# Reading a nanobody interface on a PadR domain

The binder covers a helical surface of its target, a transcription regulator PadR N-terminal domain-containing protein. This surface mixes charged and polar side chains with hydrophobic ones.

Target sequence: MYFPTSSALIEFLILAVLEQGDSYGYEISQTIKLIANIKESTLYPILKKLEGNSFLTTYSREFQGRMRKYYSLTNGGIEQLLTLKDEWALYTDTINGIIEGSIRHDKN

Starting nanobody: EVQLVESGGGLVQAGGSLRLSCVASGIILSKYSMAWYRQPPGNERDWVATIRDDKEYYADSVKGRFTVSRDNAKNTLYLQMNSLEPEDTATYYCWDQGHKIWGQGTLVTVSS

In silico complex, binder last:
């Protein structure tokens, strides 16, 4: 990708994935890789950070004879996701306005 | 002047219902999230519900009992509260996330 993807954006995308339903680390990583060249060694610390901030919780469930760790949004995670959605909307609207020439800084 | 003004609070028996209103003046409610928060006596402000576009989001403690909505023509955010419990006792605040503005609050007391 020409534009780099920050860790803050990856955190936002993880929360957005989990809005669609509980998920596990490998499945989350596959979605993030659509926009970012991210390694598992980078993803799992970010998941731990989000859990440490109480934005998500974990539980284990049997899948195909093995225990798999799932991630779920908390109330705090939903609240953070909604904050980031609004910040993203403002960010992209401002960028697009500058690109289109409809937003400029006034000078006196 | 820009402000959010909540109304509709009061004393209600457990199991009862109230409808809160939040009227915006000096601004138009944006496409950004509009939310309800509550502050129980002696505690921090807690998130209750958010509406963003046509999507509604609820804290676990109020799911199925509370409904957030808005009427853009009236520039008003609503919170319908059903099956009220004593634990719902709090001052309820309206939050416009896009403009970063709080309302003054309206007190809800749920007695057993």
């Amino acid at each position: 990708m020409y534009f780099p993807t920050s860790s803050a954006l990856i955190e936002f995308l993880i929360l957005a994935v989990l809005e669609q339903g509980d998920s596990y680390g490998y499945e989350i990583s596959q979605t993030i890789k659509l926009i970012a060249n991210i390694k598992e060694s980078t993803l799992y610390p970010i998941l731990k950070k989000l859990e440490g901030n109480s934005f998500l919780t974990t539980y284990s469930r049997e899948f195909q004879g093995r225990m798999r760790k799932y991630y779920s949004l908390t109330n705090g995670g939903i609240e953070q996701l909604l904050t980031l959605k609004d910040e993203w909307a403002l960010y992209t609207d401002t960028i697009n306005g500058i690109i289109e020439g409809s937003i400029r800084h006034d000078k006196n | 002047e820009v402000q959010l003004v909540e109304s509709g609070g009061g004393l209600v028996q457990a199991g009862g219902s109230l409808r809160l209103s939040c009227v915006a003046s000096g601004i138009i409610l944006s496409k950004y999230s509009m939310a309800w928060y509550r502050q129980p006596p002696g505690n921090e402000r807690d998130w209750v519900a958010t509406i963003r576009d046509d999507k509604e989001y609820y804290a676990d403690s109020v799911k199925g009992r509370f409904t957030v909505s808005r009427d853009n023509a009236k520039n008003t955010l609503y919170l319908q509260m059903n099956s009220l419990e004593p634990e719902d006792t709090a001052t309820y605040y309206c939050w416009d996330q896009g403009h970063k503005i709080w309302g003054q609050g309206t007190l809800v007391t749920v007695s057993s």

Numbering is sequential along each chain, rather than by an antibody scheme. Nothing here is measured: every structure and outcome is a computed prediction. Each mutant is built from, and compared with, the best design so far, called the incumbent.

## 1. K55L

Is K55L predicted to make the nanobody a weaker binder? Yes, weaker, so the starting design remains the incumbent.

K55, in CDR2, forms a salt bridge with target E19. Uncharged leucine finds no lasting partner, which may explain the loss. The bridge from binder K31 to target D93 also disappears.

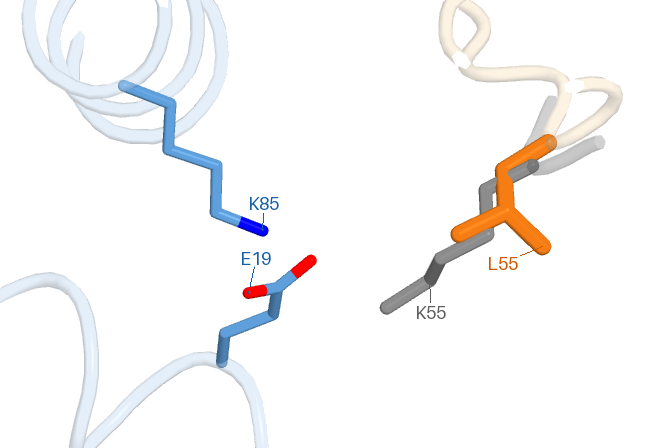
K55L beside target E19 and K85, with the old side chain gray, the new one orange and target residues blue. Here and below, any dashes link polar atoms that lie close in one sampled model; only those that persist from model to model count as bonds in the text.

## 2. G98R

Does G98R improve or worsen predicted binding? It improves it, and this mutant becomes the incumbent.

The CDR3 glycine has no stable contact, whereas arginine rests against target L90, plausibly using the hydrocarbon part of its long side chain. Binder R52 also gains contact with target L82, though it comes near the like charge of target K85.

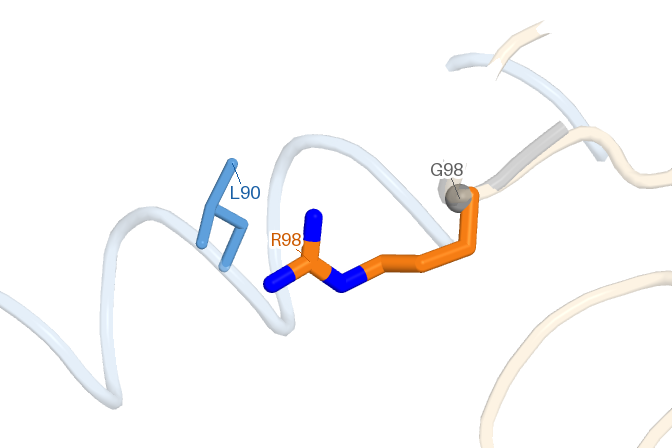
G98R with target L90.

## 3. A59H

Would the nanobody be expected to bind better or worse after A59H? Better, and H59 joins R98 in the incumbent.

Alanine at this CDR2 position only grazes target N75. Histidine lies against it and forms a hydrogen bond, so a longer, polar side chain seems to suit the asparagine's amide.

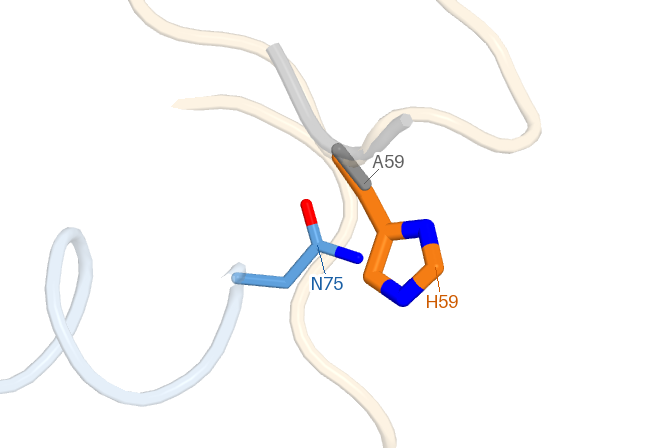
A59H with target N75.

## 4. S33R

Does the S33R mutant hold the target more tightly? Seemingly not; its predicted grip loosens, and the incumbent stays.

S33, in CDR1, hydrogen-bonds to target D86 through both backbone and side chain. Arginine trades these bonds for a salt bridge to D86 and contact with target L82. Meanwhile, binder Y32 leaves target D86 and A89, and K31 loses its bridge. The extra bulk probably disturbs the loop's fit.

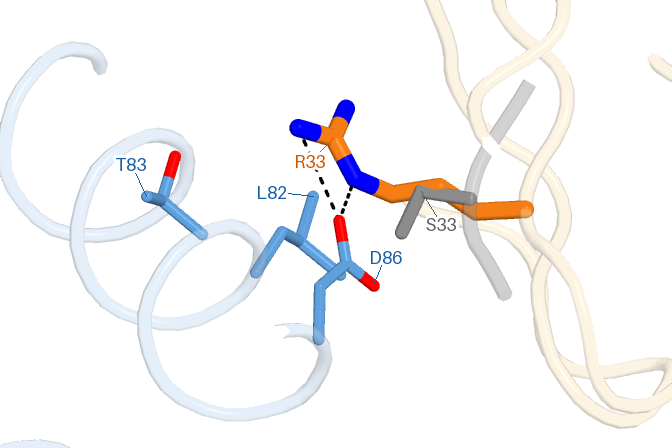
S33R with target L82, T83 and D86.

## 5. M34I

Might M34I weaken binding in the model? No, it comes out about equivalent and is not kept.

Neither side chain at this CDR1 position engages the target. Binder K31 again loses its bridge to target D93, so that loss alone is a poor explanation for other mutants' results.

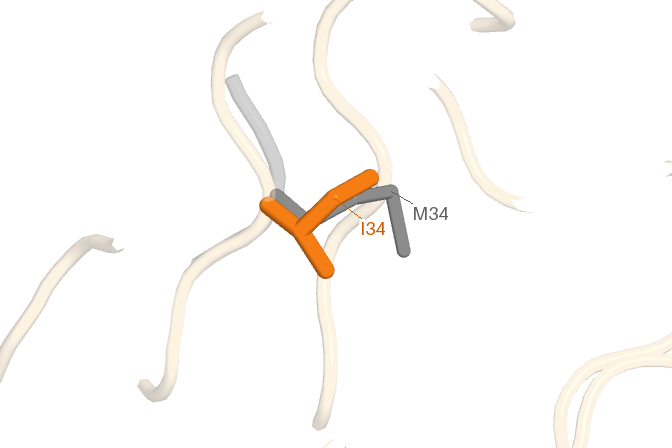
M34I, with no target residue close enough to draw.

## 6. Y58F

Is Y58F computed to help or harm binding? Neither; it looks neutral, and Y58 stays.

Both rings merely brush target N75, so the hydroxyl of this CDR2 tyrosine appears dispensable. Binder R98 slips off target L90 without an evident penalty.

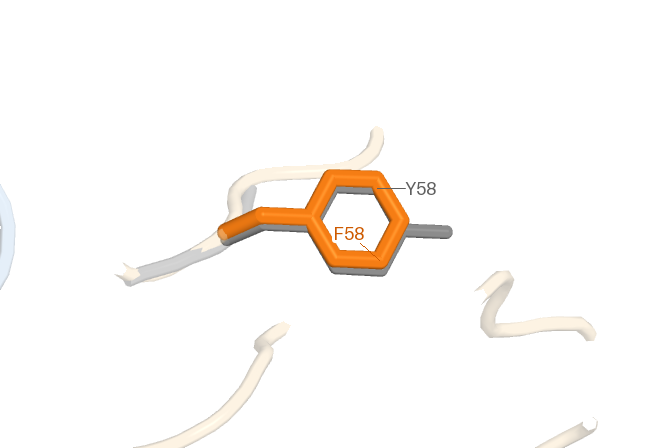
Y58F, with no target residue near enough to be shown.

## 7. R98T

Would predicted binding be better or worse after R98T? Worse, apparently, so the incumbent keeps R98.

The short threonine does not reach target L90. In CDR1, Y32 separates from target D86 and A89, and K31 from target D93. Since the L90 contact also vanishes harmlessly in Y58F, these wider changes may contribute.

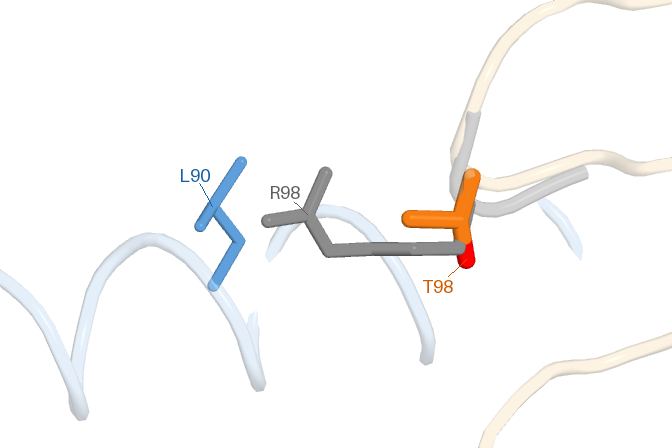
R98T with target L90.

## 8. Y32F, Y57F and R98I

Does a mutant with Y32F, Y57F and R98I hold on more tightly? Seemingly not; its modelled hold weakens, and none is carried forward.

F32 keeps contact with target A89 but loses D86. In CDR2, F57 still covers target I78 and L82 but lacks the hydroxyl that bonds to target E19. I98 gives up target L90 and only skims D86. Any of these could contribute, and this mutant cannot separate them.

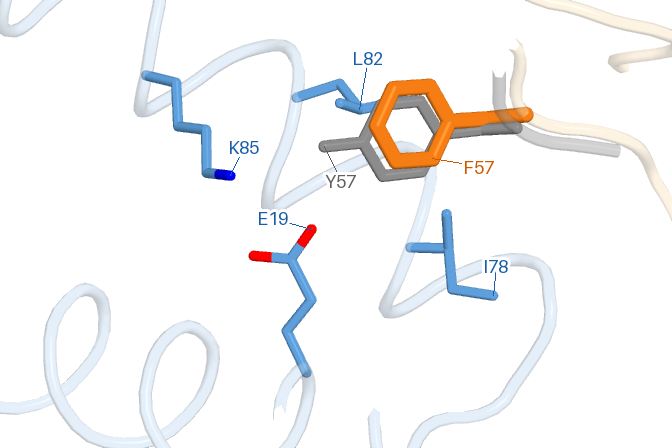
Y57F with target E19, I78, L82 and K85.

## 9. Y32V

Is the nanobody predicted to be a weaker binder with Y32V? Yes, and the incumbent is unchanged.

The tyrosine ring lies across target D86 and A89, while valine makes no persistent contact. Neighbouring S33 also loses its backbone hydrogen bond to target D86. A broad ring may both cover the helix and hold CDR1 in place.

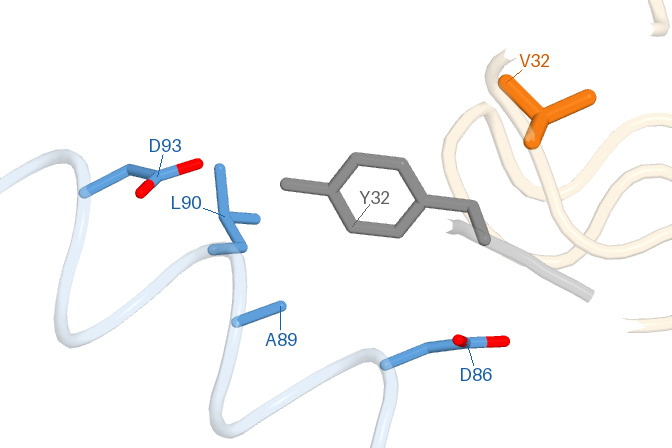
Y32V with target D86, A89, L90 and D93.

## 10. R52Y, Y58R and R98Y

Do R52Y, Y58R and R98Y together improve or worsen predicted binding? They worsen it greatly, and all are dropped.

In CDR2, Y52 still touches target L82 and K85, but loses arginine's salt bridge to D86 and hydrogen bond to the K85 backbone. R58 remains peripheral, Y98 retains target L90, and binder Y32 loses its contacts. Removing R52's polar links is a plausible cause, although no single replacement tests it.

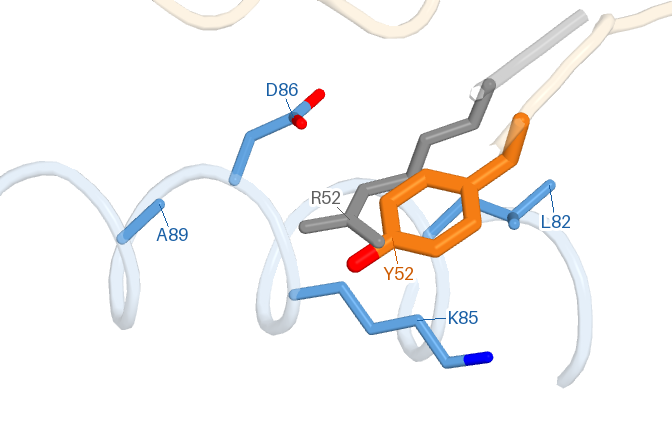
R52Y with target L82, K85, D86 and A89.

## 11. Y57W

Should the nanobody bind better or worse after Y57W? Neither; the prediction is similar, and Y57 stays.

Tryptophan preserves both the hydrogen bond to target E19 and the contact with target I78 and L82. Its ring NH can donate a hydrogen bond much as tyrosine's hydroxyl does, which probably makes the exchange tolerable.

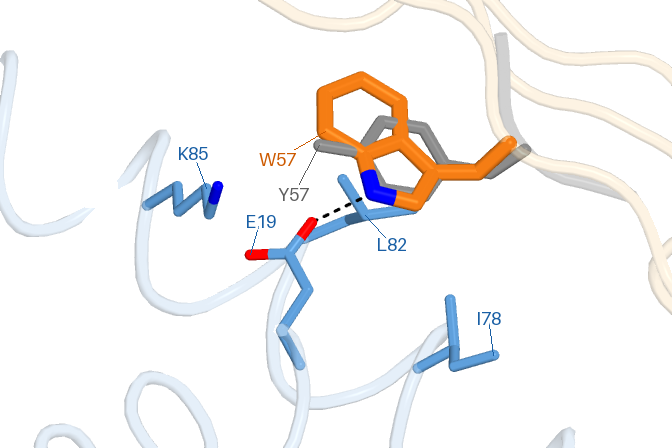
Y57W with target E19, I78, L82 and K85.

## 12. H59L, Q97W and R98V

Do H59L, Q97W and R98V tighten the modelled grip? Seemingly not; it slackens, and the incumbent stands.

L59 touches target N75 but cannot hydrogen-bond to it. In CDR3, W97 spreads over target D86, E87 and L90, giving up glutamine's bonds to D86 and the L82 backbone. V98 loses target L90, and binder K100 loses its salt bridge to target E87. The added hydrophobic contact apparently fails to offset the combined losses.

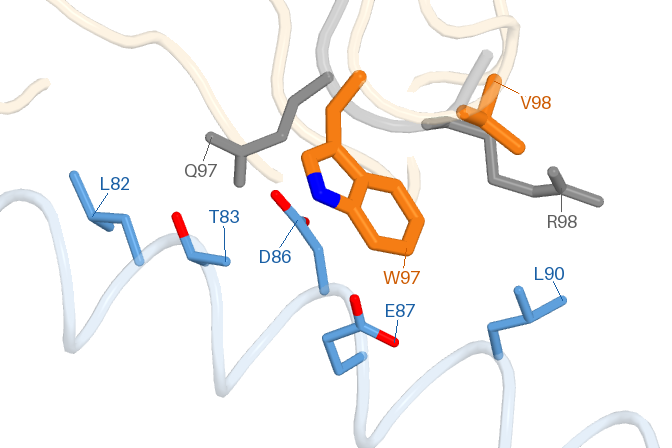
Q97W and R98V with target L82, T83, D86, E87 and L90.

## 13. D53G, Q97G and H99R

Are D53G, Q97G and H99R predicted to make a weaker binder? Not weaker; stronger, in fact, and all three enter the incumbent.

Positions 53 in CDR2 and 99 in CDR3 have no lasting target contact before or after. G97 surrenders glutamine's hydrogen bonds, and R98 eases away from target L90, while binder Y32 gains a bond to the L90 backbone.

The contacts do not readily explain the gain. Altered loop shape or a more positive charge facing this acidic surface might help, but no one replacement can be credited.

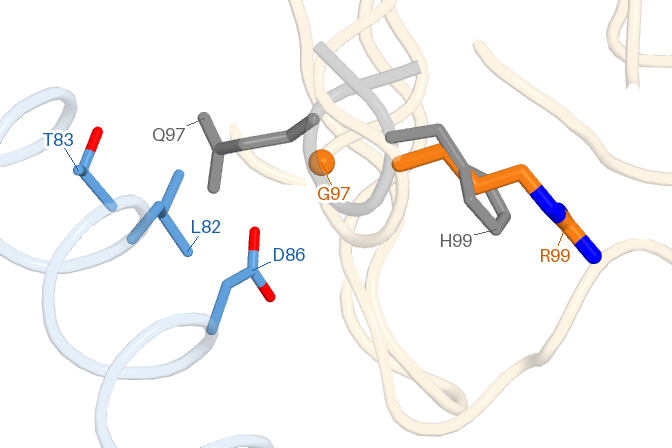
Q97G and H99R with target L82, T83 and D86.

## 14. H59S

Does H59S help or hurt computed binding? It hurts it, so H59 is retained.

Serine, like the original alanine, makes only glancing contact with target N75, and the hydrogen bond is gone. Polarity without sufficient reach seems inadequate here.

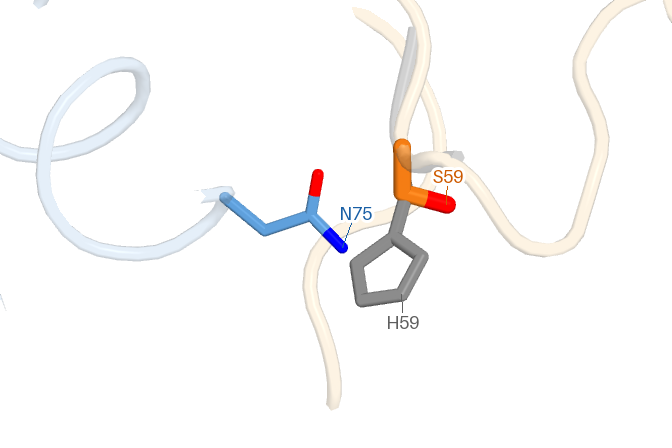
H59S with target N75.

## 15. Y32F

Would Y32F on its own give better or worse predicted binding? Neither, it should be similar, and the incumbent keeps Y32.

Phenylalanine still covers target D86, A89 and L90, but loses the hydrogen bonds to D93 and the L90 backbone. Taken with Y32V, this suggests that the ring matters more than its hydroxyl.

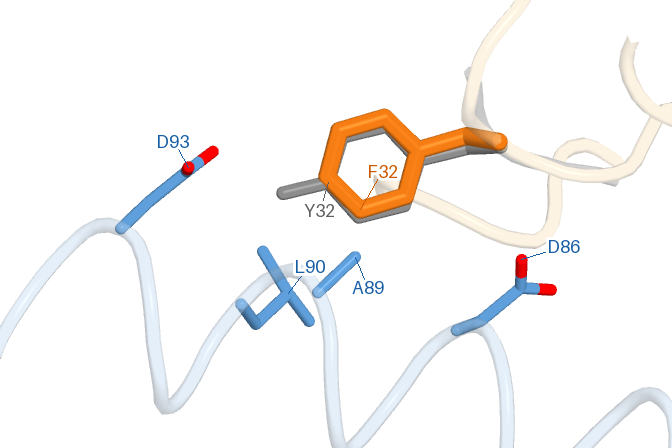
Y32F with target D86, A89, L90 and D93.

## 16. Y32P, S33Y and R98E

Does a mutant with Y32P, S33Y and R98E grip more firmly? Seemingly not; it is predicted to be far weaker and is set aside.

The model cannot place this mutant reliably, so its contacts are unknown. Proline removes the ring that covers the target helix, tyrosine adds bulk where S33 bonds to target D86, and glutamate brings negative charge toward an acidic surface. Each is a possible cause.

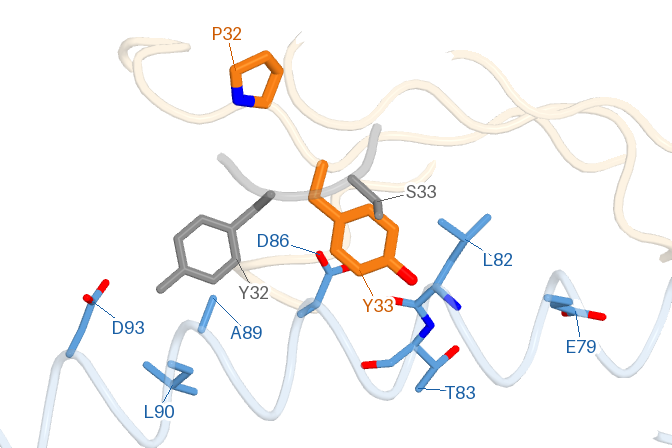
S33Y and Y32P, laid onto the incumbent's pose, with target residues including L82, D86, A89 and L90.

## The resulting design

The best design overall is mutant 13, carrying D53G, A59H, Q97G, G98R and H99R. Its predicted binding is far better than the starting nanobody's, and its interface is modelled with confidence.

Final sequence: EVQLVESGGGLVQAGGSLRLSCVASGIILSKYSMAWYRQPPGNERDWVATIRGDKEYYHDSVKGRFTVSRDNAKNTLYLQMNSLEPEDTATYYCWDGRRKIWGQGTLVTVSS

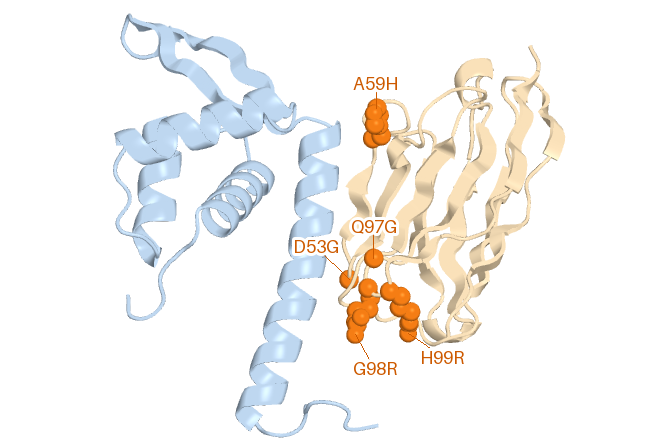
The whole final complex, with the target pale blue, the binder pale orange and side chains that differ from the start as orange spheres.

## What this target wants

Around target D86, the predictions favor an aromatic ring at binder position 32, a small hydrogen-bonding serine at 33 and, less directly tested, arginine at 52. Over target I78 and L82, they favor a ring at 57 that can also bond to E19, either tyrosine or tryptophan. Target N75 is best served by histidine at 59.

Arginine at 98 is preferred to glycine or threonine, and lysine at 55 to leucine, although the final design has little contact from R98 and no K55 bridge to target E19. Binder Y37, W47, T50, D60 and K100 also carry the modelled interface, but are never varied.

The predictions argue against bulk at 33, removing the ring at 32 and short side chains at 59. They also suggest caution in trading polar links for hydrophobic contact, since extra contacts do not always bring a better result.